# Antibody Fv designs against a Pseudomonas cupin domain-containing protein

Target sequence: MSGLTFFKLSDPGIGETGAPAADRLVEGAPTWTTWQLDQQSDRNVATGIWEVTPGAYRSVKGTTWEYCHILSGVSELIEDGQLPRRIQAGDSFVMKPGFTGVWKVLETTRKVWVTVEQQE

Starting Fv, with VH and VL each numbered sequentially: VH: QVQLVESGGGSVQPGRSLRLSCEASGFRFSDNYMHWVRQPPGKGLEWVSSISSNGRVKAYADSVKGRFTISRDNARNSLYLQMNSLRLEDTAFYYCAKEKDNDDHPGLYLAYWGQGTLVTVSS VL: QSVLTQPPSASGTPGQRVTISCSGSSSLDVIGTVYWYQQLPGTAPKLLIYRINFRSSGVPDRFSGSRSGTSASLAISGLRSEDEADYYCAARVDIYIQIQVFGTGTKVTVL

This is the structural model for those sequences.
Amino acid sequence: MSGLTFFKLSDPGIGETGAPAADRLVEGAPTWTTWQLDQQSDRNVATGIWEVTPGAYRSVKGTTWEYCHILSGVSELIEDGQLPRRIQAGDSFVMKPGFTGVWKVLETTRKVWVTVEQQE
Amino acid sequence: QVQLVESGGGSVQPGRSLRLSCEASGFRFSDNYMHWVRQPPGKGLEWVSSISSNGRVKAYADSVKGRFTISRDNARNSLYLQMNSLRLEDTAFYYCAKEKDNDDHPGLYLAYWGQGTLVTVSS
Amino acid sequence: QSVLTQPPSASGTPGQRVTISCSGSSSLDVIGTVYWYQQLPGTAPKLLIYRINFRSSGVPDRFSGSRSGTSASLAISGLRSEDEADYYCAARVDIYIQIQVFGTGTKVTVL
Repeated sequence: MSGLTFFKLSDPGIGETGAPAADRLVEGAPTWTTWQLDQQSDRNVATGIWEVTPGAYRSVKGTTWEYCHILSGVSELIEDGQLPRRIQAGDSFVMKPGFTGVWKVLETTRKVWVTVEQQE
Repeated sequence: QVQLVESGGGSVQPGRSLRLSCEASGFRFSDNYMHWVRQPPGKGLEWVSSISSNGRVKAYADSVKGRFTISRDNARNSLYLQMNSLRLEDTAFYYCAKEKDNDDHPGLYLAYWGQGTLVTVSS
Repeated sequence: QSVLTQPPSASGTPGQRVTISCSGSSSLDVIGTVYWYQQLPGTAPKLLIYRINFRSSGVPDRFSGSRSGTSASLAISGLRSEDEADYYCAARVDIYIQIQVFGTGTKVTVL
């Protein structure tokens, strides 16, 4: 068993396609693809790539801590009660447990992500 | 810990009605899609119905459409299935189930299930 | 109507590898991913595998999933008597609508 997992950004393989749940859709018809590329399930950690097309949806993190690094595209994050924050290629940020807001996709956005699930 | 507890099963004659309930705890019920899945004794699983977090989007299997109504009461953490015009083929264990909560990493997989409640339709 | 077809049964002796197939009955492609459930006798189903090949928490690494084209497989290596159960694949019918299809089910017997 290798101690390394490499991400092939240009060819990440088969992904899982989806869209926001109907009661979380805000604008347009965004769709996304998730590539989970590695995990430590006994430590509730997963990582991979995600890509979303233009539109907007409500983002609710619940018990998830998520690190994001934007590879391409342009989006806005609009935390409830706050002004929009633009995010684009090269930006890194953390979405903390309890976050609620809107992810507005202006140009198809791709990220590398790491999630850690907190137990409640 | 997530808990889903079904109730309301029983024996009824064809053409009659039953209402199933599922009491939920251990998670934020109002943030979750909920599902009913059934299994006739000794047979396979059949998805029956789903309902969105706010209750406005509902879906049904063709075999129950027009006869069953899914609903929820988010204040009571309760999911319901109103089953009208019951038929012999509706005899099954009925499970309440929920997806894993992850809004940015979608997956329609039922991570948590109740114990089931038996509905028997017989003359 | 979308149907996921599985063999009705599979068997092996302790320590053997058992493989269960899951395939569409129409031209419907499996939408990006397949899930696998285990149902022990007298219990509710339990999620084993999601996103084709990722194990749910607490699932031993002797359970593995794979996909080739429109077909998916669950493999159980090092078969144990506790693996005797029914196994179901499942998939999403549509990316917008929360509708699932379950496979026909496979009874695994440990000889």

Every structure and binding outcome described here was predicted by computation, and nothing was measured.

## CDR-L1 and target Glu16

The mutant with alanine in place of VL Thr33, in CDR-L1, was predicted to bind the target better than the starting Fv. Both side chains rested against target Glu16, so the contacts did not explain the gain, although a smaller residue may have left the glutamate more room. This mutant became the working design.

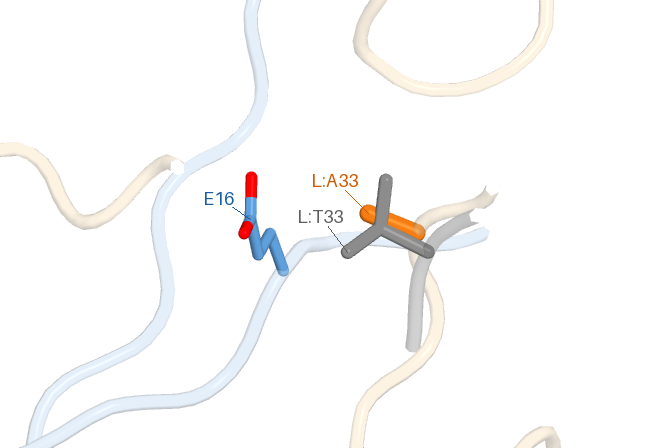
Alanine in place of VL Thr33 beside target Glu16, with the old side chain gray, the new one orange and target residues blue. Dashes in these pictures mark polar contacts in a single prediction; the text follows the consensus of the predictions, so the two can differ.

With phenylalanine in place of VL Tyr35, estimated affinity was lower than that of the working design. The tyrosine had hydrogen-bonded to target Glu16, whereas phenylalanine, lacking the hydroxyl, only grazed it. A backbone hydrogen bond between VL Ile95 and target Ala19 also disappeared. The glutamate probably needed a donor here, and tyrosine was kept.

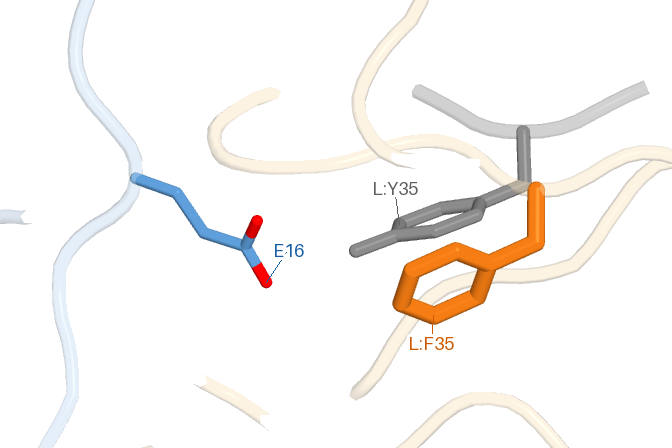
Phenylalanine in place of VL Tyr35, with target Glu16.

## The loops facing target Thr17, Asp23 and Thr63

Carrying glutamate in place of VH Asp31, asparagine in place of VH Asp101 and serine in place of VL Ile31, the modelled complex appeared more stable than that of the working design. In CDR-H3, VH Asp101 had only brushed target Gly62 and Glu117, but asparagine hydrogen-bonded to target Thr63 and Glu117. Exchanging a carboxylate for a neutral amide that can donate hydrogen bonds plausibly suited this acidic neighborhood.

In CDR-H1, VH Glu31 gave up the aspartate's faint contact with target Arg24 and Val60, while VL Ser31 kept the existing backbone hydrogen bond to target Thr17. Elsewhere, VH Tyr33 gained a hydrogen bond to target Asp23, and VH His105 to target Thr34. No single mutation could be credited, and all three entered the working design.

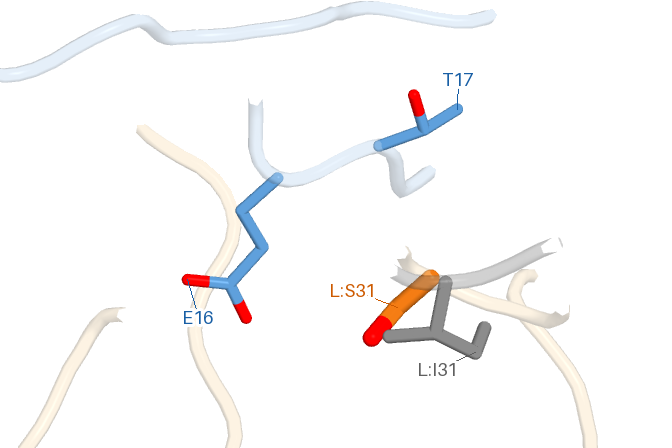
Serine in place of VL Ile31, with target Glu16 and Thr17.

Introduced into CDR-H2, threonine in place of VH Ser52 tightened predicted binding. Serine had simply lain against target Asp23, whereas threonine held that contact and added a hydrogen bond. Both carry a hydroxyl, so the extra methyl group may have helped to orient it toward the carboxylate. Threonine joined the working design.

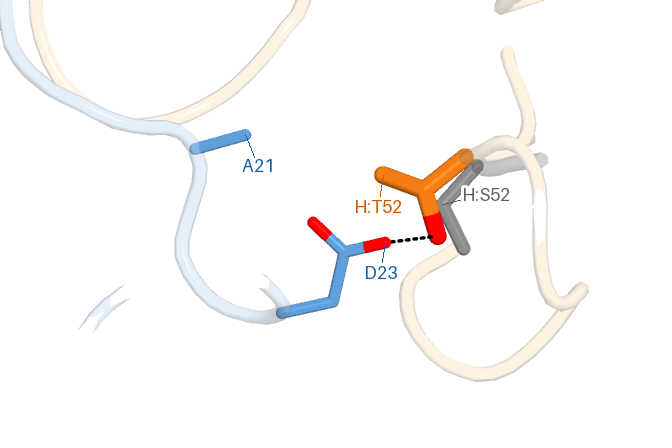
Threonine in place of VH Ser52, with target Ala21 and Asp23.

For lysine in place of VH Arg56, also in CDR-H2, computed affinity roughly matched that of the working design. Arginine had only skimmed target Asp23, and lysine made no lasting contact. The mutation conserved the charge at a position that apparently contributed little, and it was not carried forward.

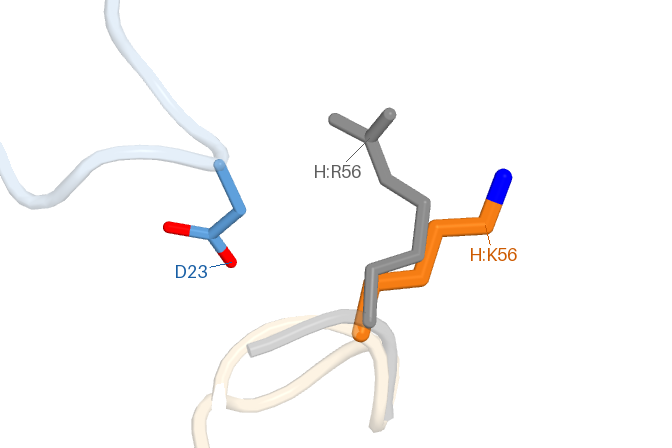
Lysine in place of VH Arg56, with target Asp23.

## CDR-H1 and the target's C-terminal end

The mutant with tyrosine in place of VH Arg28 was predicted to bind worse than the working design. A backbone hydrogen bond from this position to target Glu120 gave way to contact between the ring and target Thr63. Tyrosine has the same backbone groups as arginine, so the loss suggested a shift in position. CDR-H3 contacts changed too: VH Asp103 gained a salt bridge to target Lys61, but VH Asp104 let go of target Ser59. Arginine stayed.

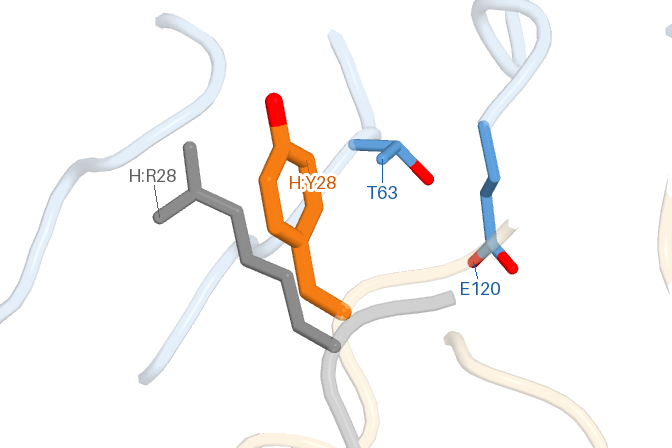
Tyrosine in place of VH Arg28, with target Thr63 and Glu120.

## CDR-L2, CDR-L3 and the target's N-terminal segment

With tryptophan in place of both VL Tyr50 and VL Arg51, and tyrosine in place of VL Ile95, estimated affinity fell far below that of the working design. VL Tyr50, a framework residue next to CDR-L2, had hydrogen-bonded to target Gln36 and Gln39, and its replacement made no sustained contact. VL Trp51 lay against target Glu16, Thr34, Gln36 and Trp113 and hydrogen-bonded to the glutamate, but it lost arginine's salt bridge there and the hydrogen bond to target Gln36.

In CDR-L3, VL Tyr95 gained hydrogen bonds to target Thr17 while losing the backbone link to target Ala19. The larger rings seemed a poor trade for the original polar network, although the cost could not be divided among them. None was kept.

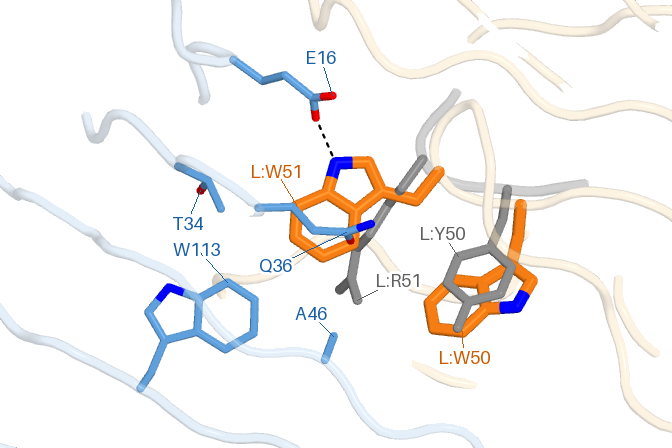
Tryptophan in place of VL Tyr50 and VL Arg51, with the old binder laid onto the new pose and target Glu16, Thr34, Gln36 and Trp113 among the residues drawn.

Carrying phenylalanine in place of VL Tyr96, in CDR-L3, the modelled complex appeared as stable as that of the working design. Either ring sat against target Ala19 and Thr31, suggesting that the hydroxyl was dispensable here. Elsewhere, VL Ser57 gained a hydrogen bond to target Asn44, and VL Arg51 lost its salt bridge to target Glu16. The working design retained tyrosine.

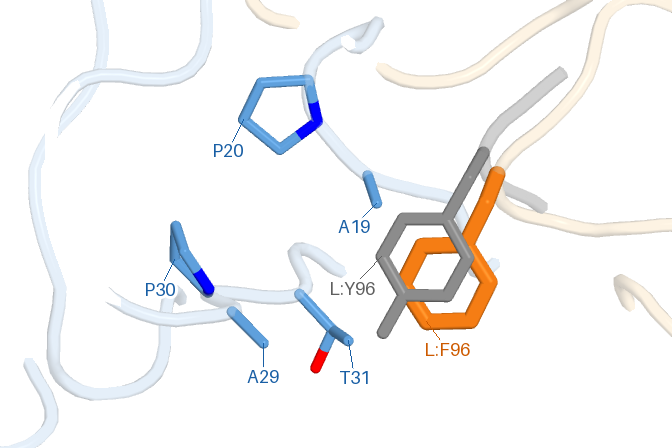
Phenylalanine in place of VL Tyr96, with target Ala19, Pro20, Ala29, Pro30 and Thr31.

## The VH residues around target Ala21 and Asp23

Introduced together, aspartate in place of VH Tyr33, serine in place of VH Asn101 and threonine in place of VL Ser31 loosened predicted binding. VH Tyr33, in CDR-H1, had covered target Ala21 and hydrogen-bonded to target Asp23. Aspartate, short and negatively charged, did neither. VH Ser101 lost the hydrogen bond to target Thr63, while VL Thr31 preserved the backbone bond to target Thr17. The VH mutations were the likelier causes, though neither was tested alone, and the set was dropped.

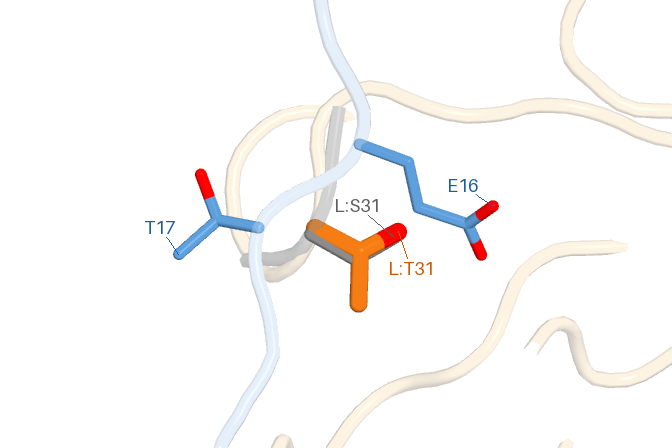
Threonine in place of VL Ser31, with target Glu16 and Thr17.

For phenylalanine in place of VH Tyr33, aspartate in place of VH Thr52 and leucine in place of VL Ile52, computed affinity decreased relative to the working design. VH Phe33 still covered target Ala21 but could not hydrogen-bond to target Asp23. VH Asp52 also lost its hydrogen bond to that aspartate and put a negative charge beside it. In CDR-L2, VL Leu52 met target Ile14 as isoleucine had. Lost donors and added repulsion at target Asp23 offered the most plausible explanation, and the working design was unchanged.

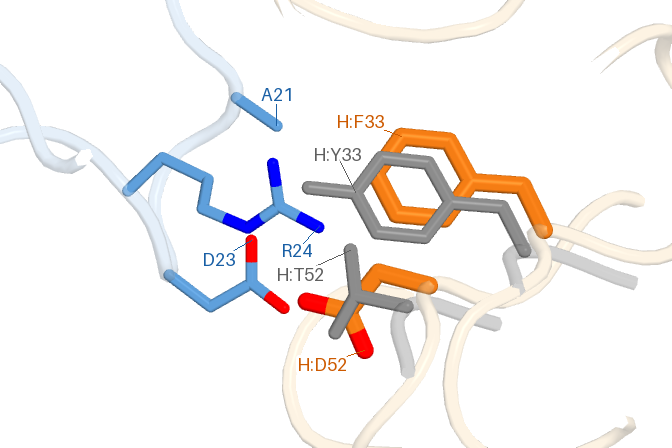
Phenylalanine in place of VH Tyr33 and aspartate in place of VH Thr52, with target Ala21, Asp23 and Arg24.

## CDR-H3 and the neighboring VL loops

The mutant with glutamate in place of VH Asp104 was predicted to bind worse than the working design. This CDR-H3 aspartate had formed a salt bridge with target Arg24, lain against target Trp32, Tyr57 and Ser59, and hydrogen-bonded to target Ser59 and the backbone of target Val60. Glutamate kept the bond to target Ser59 and a backbone bond to target Trp50, but paired with target Lys61 and Lys111 instead of Arg24 and approached the like-charged target Glu66. The extra methylene probably carried the charge beyond its best position despite the new salt bridges. Aspartate was retained.

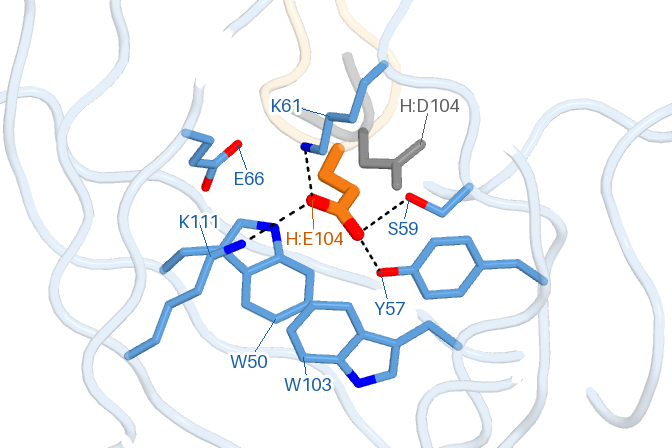
Glutamate in place of VH Asp104, with nearby target residues including Trp50, Tyr57, Ser59, Lys61, Glu66 and Lys111.

With lysine in place of VL Ile95, estimated affinity was below that of the working design. Lysine kept the contacts with target Thr17 and Gly18 and the backbone hydrogen bond to target Ala19, so the local contacts did not account for the decline. A flexible, charged chain with no acidic partner may have suited this uncharged stretch less well than compact isoleucine, which was kept.

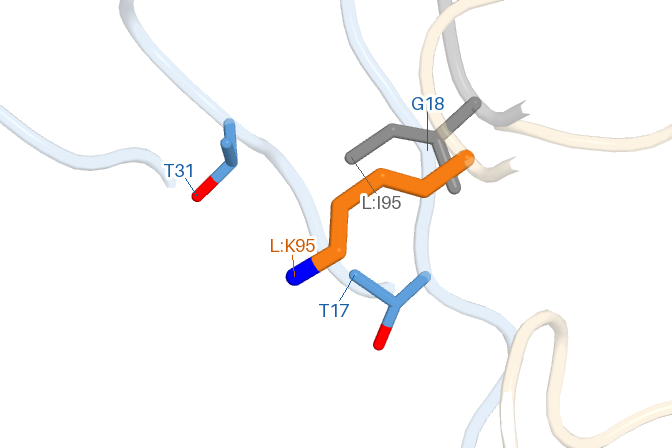
Lysine in place of VL Ile95, with target Thr17, Gly18 and Thr31.

Carrying phenylalanine in place of VH Leu108, in CDR-H3, the modelled complex appeared less stable than that of the working design. Neither side chain did more than graze target Glu16, so any effect was probably indirect. VH Asp104 lost its packing against target Ser59 and its bond to the backbone of target Val60, while new salt bridges joined VH Lys98 to target Glu120 and VH Asp103 to target Arg24. The ring may have displaced the loop, and leucine stayed.

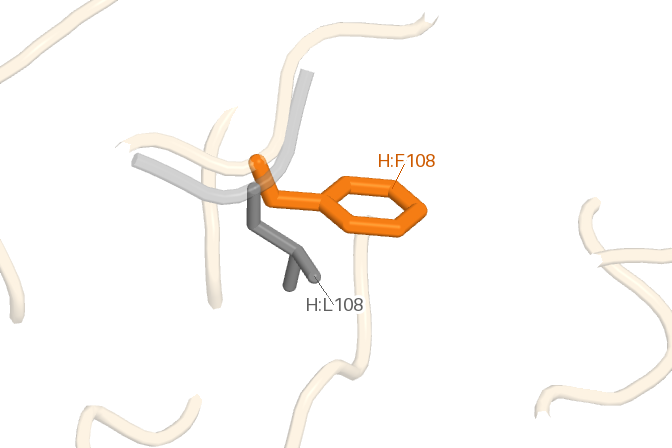
Phenylalanine in place of VH Leu108, with no target residue near enough to be drawn.

Introduced into CDR-L2, threonine in place of VL Arg55 preserved predicted binding. Arginine had hydrogen-bonded to target Gln39 through its backbone. Threonine kept that bond and added a side-chain bond to the same residue without evident benefit, suggesting that the main chain mattered most here. The mutation was not adopted.

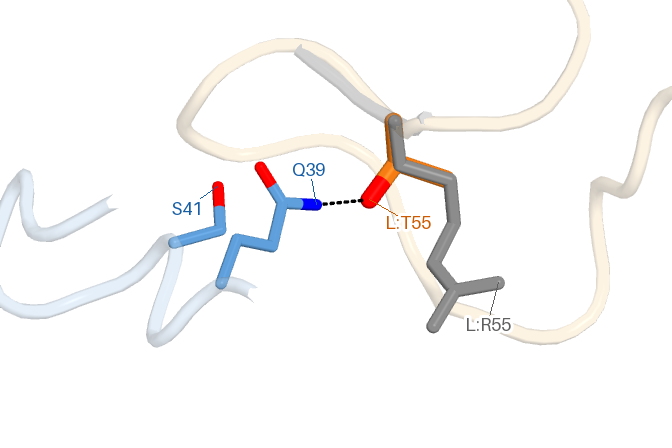
Threonine in place of VL Arg55, with target Gln39 and Ser41.

For glycine in place of VH Pro106, computed affinity decreased relative to the working design. The proline had nestled among target Glu16, Thr17, Trp32, Thr33 and Thr34, whereas glycine retained only a slight touch on target Trp32. VH Asp104 also lost its hydrogen bonds to target Ser59 and Val60. Proline probably both filled this space and stiffened CDR-H3, and it remained in the working design.

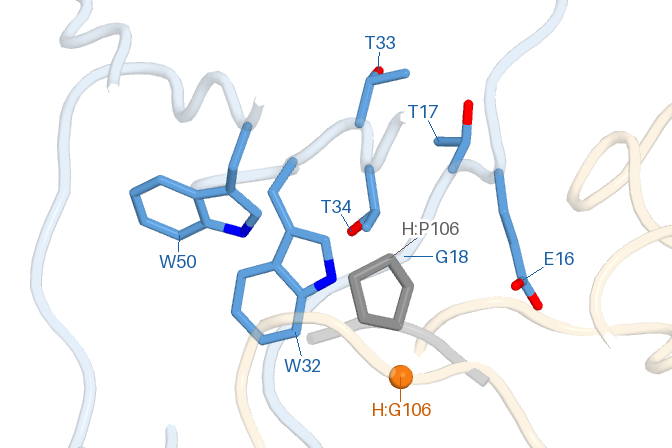
Glycine in place of VH Pro106, with target Glu16, Thr17, Gly18, Trp32, Thr33, Thr34 and Trp50.

## Contacts spanning both chains

The mutant with arginine in place of VH Thr52, leucine in place of VH His105 and glutamate in place of VL Tyr35 was predicted to bind far worse than the working design. Its position on the target could not be modelled reliably, so the new contacts were unknown. In the working design, VH His105 hydrogen-bonded to target Thr34 and Glu66 while lying against target Trp50 and Trp113, a polar role that leucine cannot fill. VL Glu35 would have replaced a donor to target Glu16 with a like charge, and VH Arg52 may have been too bulky despite complementing target Asp23. Any of these could have contributed, and none was carried forward.

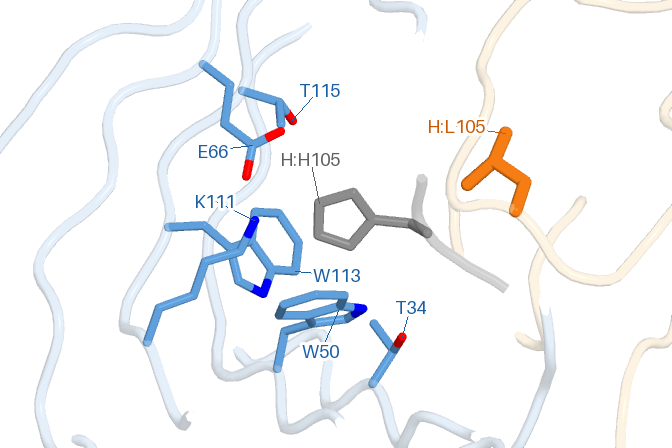
Leucine in place of VH His105, with nearby target residues including Thr34, Trp50, Glu66 and Trp113.

With threonine in place of both VH Asp103 and VL Ser31, and arginine in place of VL Tyr96, estimated affinity was lower than that of the working design. VH Thr103 removed a negative charge near target Glu117 and still touched target Lys61, but lost the backbone hydrogen bond to that lysine and the contact with target Thr64. VL Thr31 kept its backbone bond to target Thr17 and added some packing. VL Arg96 reached target Ala19 but no longer target Thr31. VH Asn101 and Asp104 also lost contacts, leaving the cause unresolved, and the set was not kept.

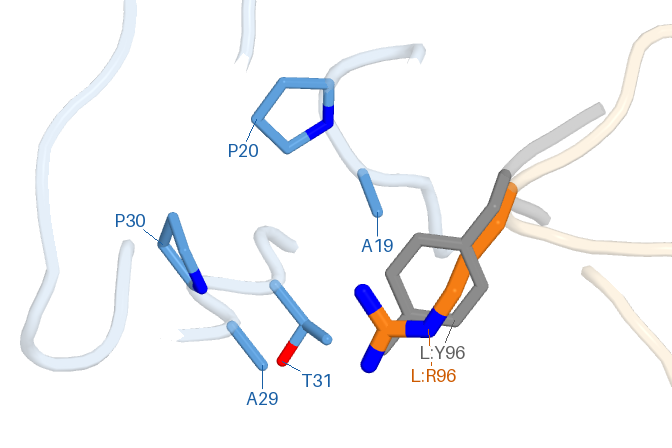
Arginine in place of VL Tyr96, with target Ala19, Pro20, Ala29, Pro30 and Thr31.

## The resulting design and the target's preferences

The best design overall carried VH Glu31, Thr52 and Asn101 with VL Ser31 and Ala33. It was predicted to bind far better than the starting Fv, with a confidently modelled interface.

Final Fv: VH: QVQLVESGGGSVQPGRSLRLSCEASGFRFSENYMHWVRQPPGKGLEWVSSITSNGRVKAYADSVKGRFTISRDNARNSLYLQMNSLRLEDTAFYYCAKEKNNDDHPGLYLAYWGQGTLVTVSS VL: QSVLTQPPSASGTPGQRVTISCSGSSSLDVSGAVYWYQQLPGTAPKLLIYRINFRSSGVPDRFSGSRSGTSASLAISGLRSEDEADYYCAARVDIYIQIQVFGTGTKVTVL

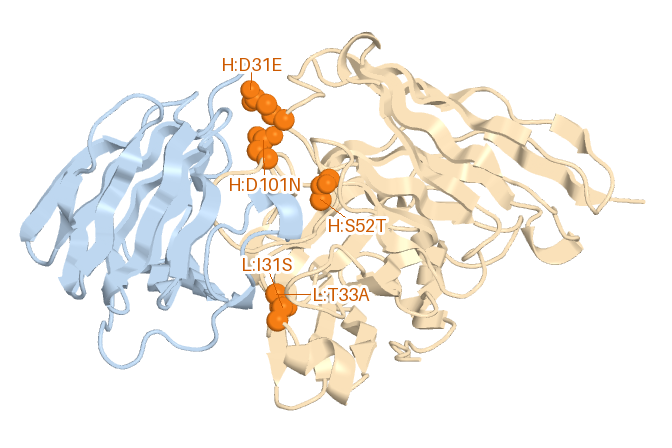
The whole final complex, with the target pale blue, the binder pale orange and side chains that differ from the start shown as orange spheres.

The predictions favored a precisely fitted CDR-H3 at the core of the interface: a short carboxylate at VH 104 for target Arg24 and Ser59, histidine at VH 105 for target Thr34 and Glu66, and proline at VH 106 against target Trp32 and its neighbors. Leucine was preferred to phenylalanine at VH 108. The support for VH His105, and for VH Asn101 as a partner of target Thr63, came only from contacts and combined mutations.

Around that core, the models favored hydrogen-bond donors facing the target's acidic residues. VL Tyr35 and Arg51 served target Glu16, with a small alanine at VL 33, while VH Thr52 and Tyr33 served target Asp23. VL Tyr50 engaged target Gln36 and Gln39, isoleucine at VL 95 suited target Thr17 and Gly18, and arginine was preferred to tyrosine at VH 28. Lysine at VH 56, threonine at VL 55 and phenylalanine at VL 96 were each tolerated.

The predictions argued against removing donors from target Glu16 or Asp23, placing negative charge beside either, lengthening VH Asp104 or replacing VH Pro106 with glycine. The mutant carrying tryptophans at VL 50 and 51 also fared badly. Several mutants gained salt bridges yet lost predicted affinity, so a new contact was a poor guide when it came at the expense of the existing CDR-H3 fit.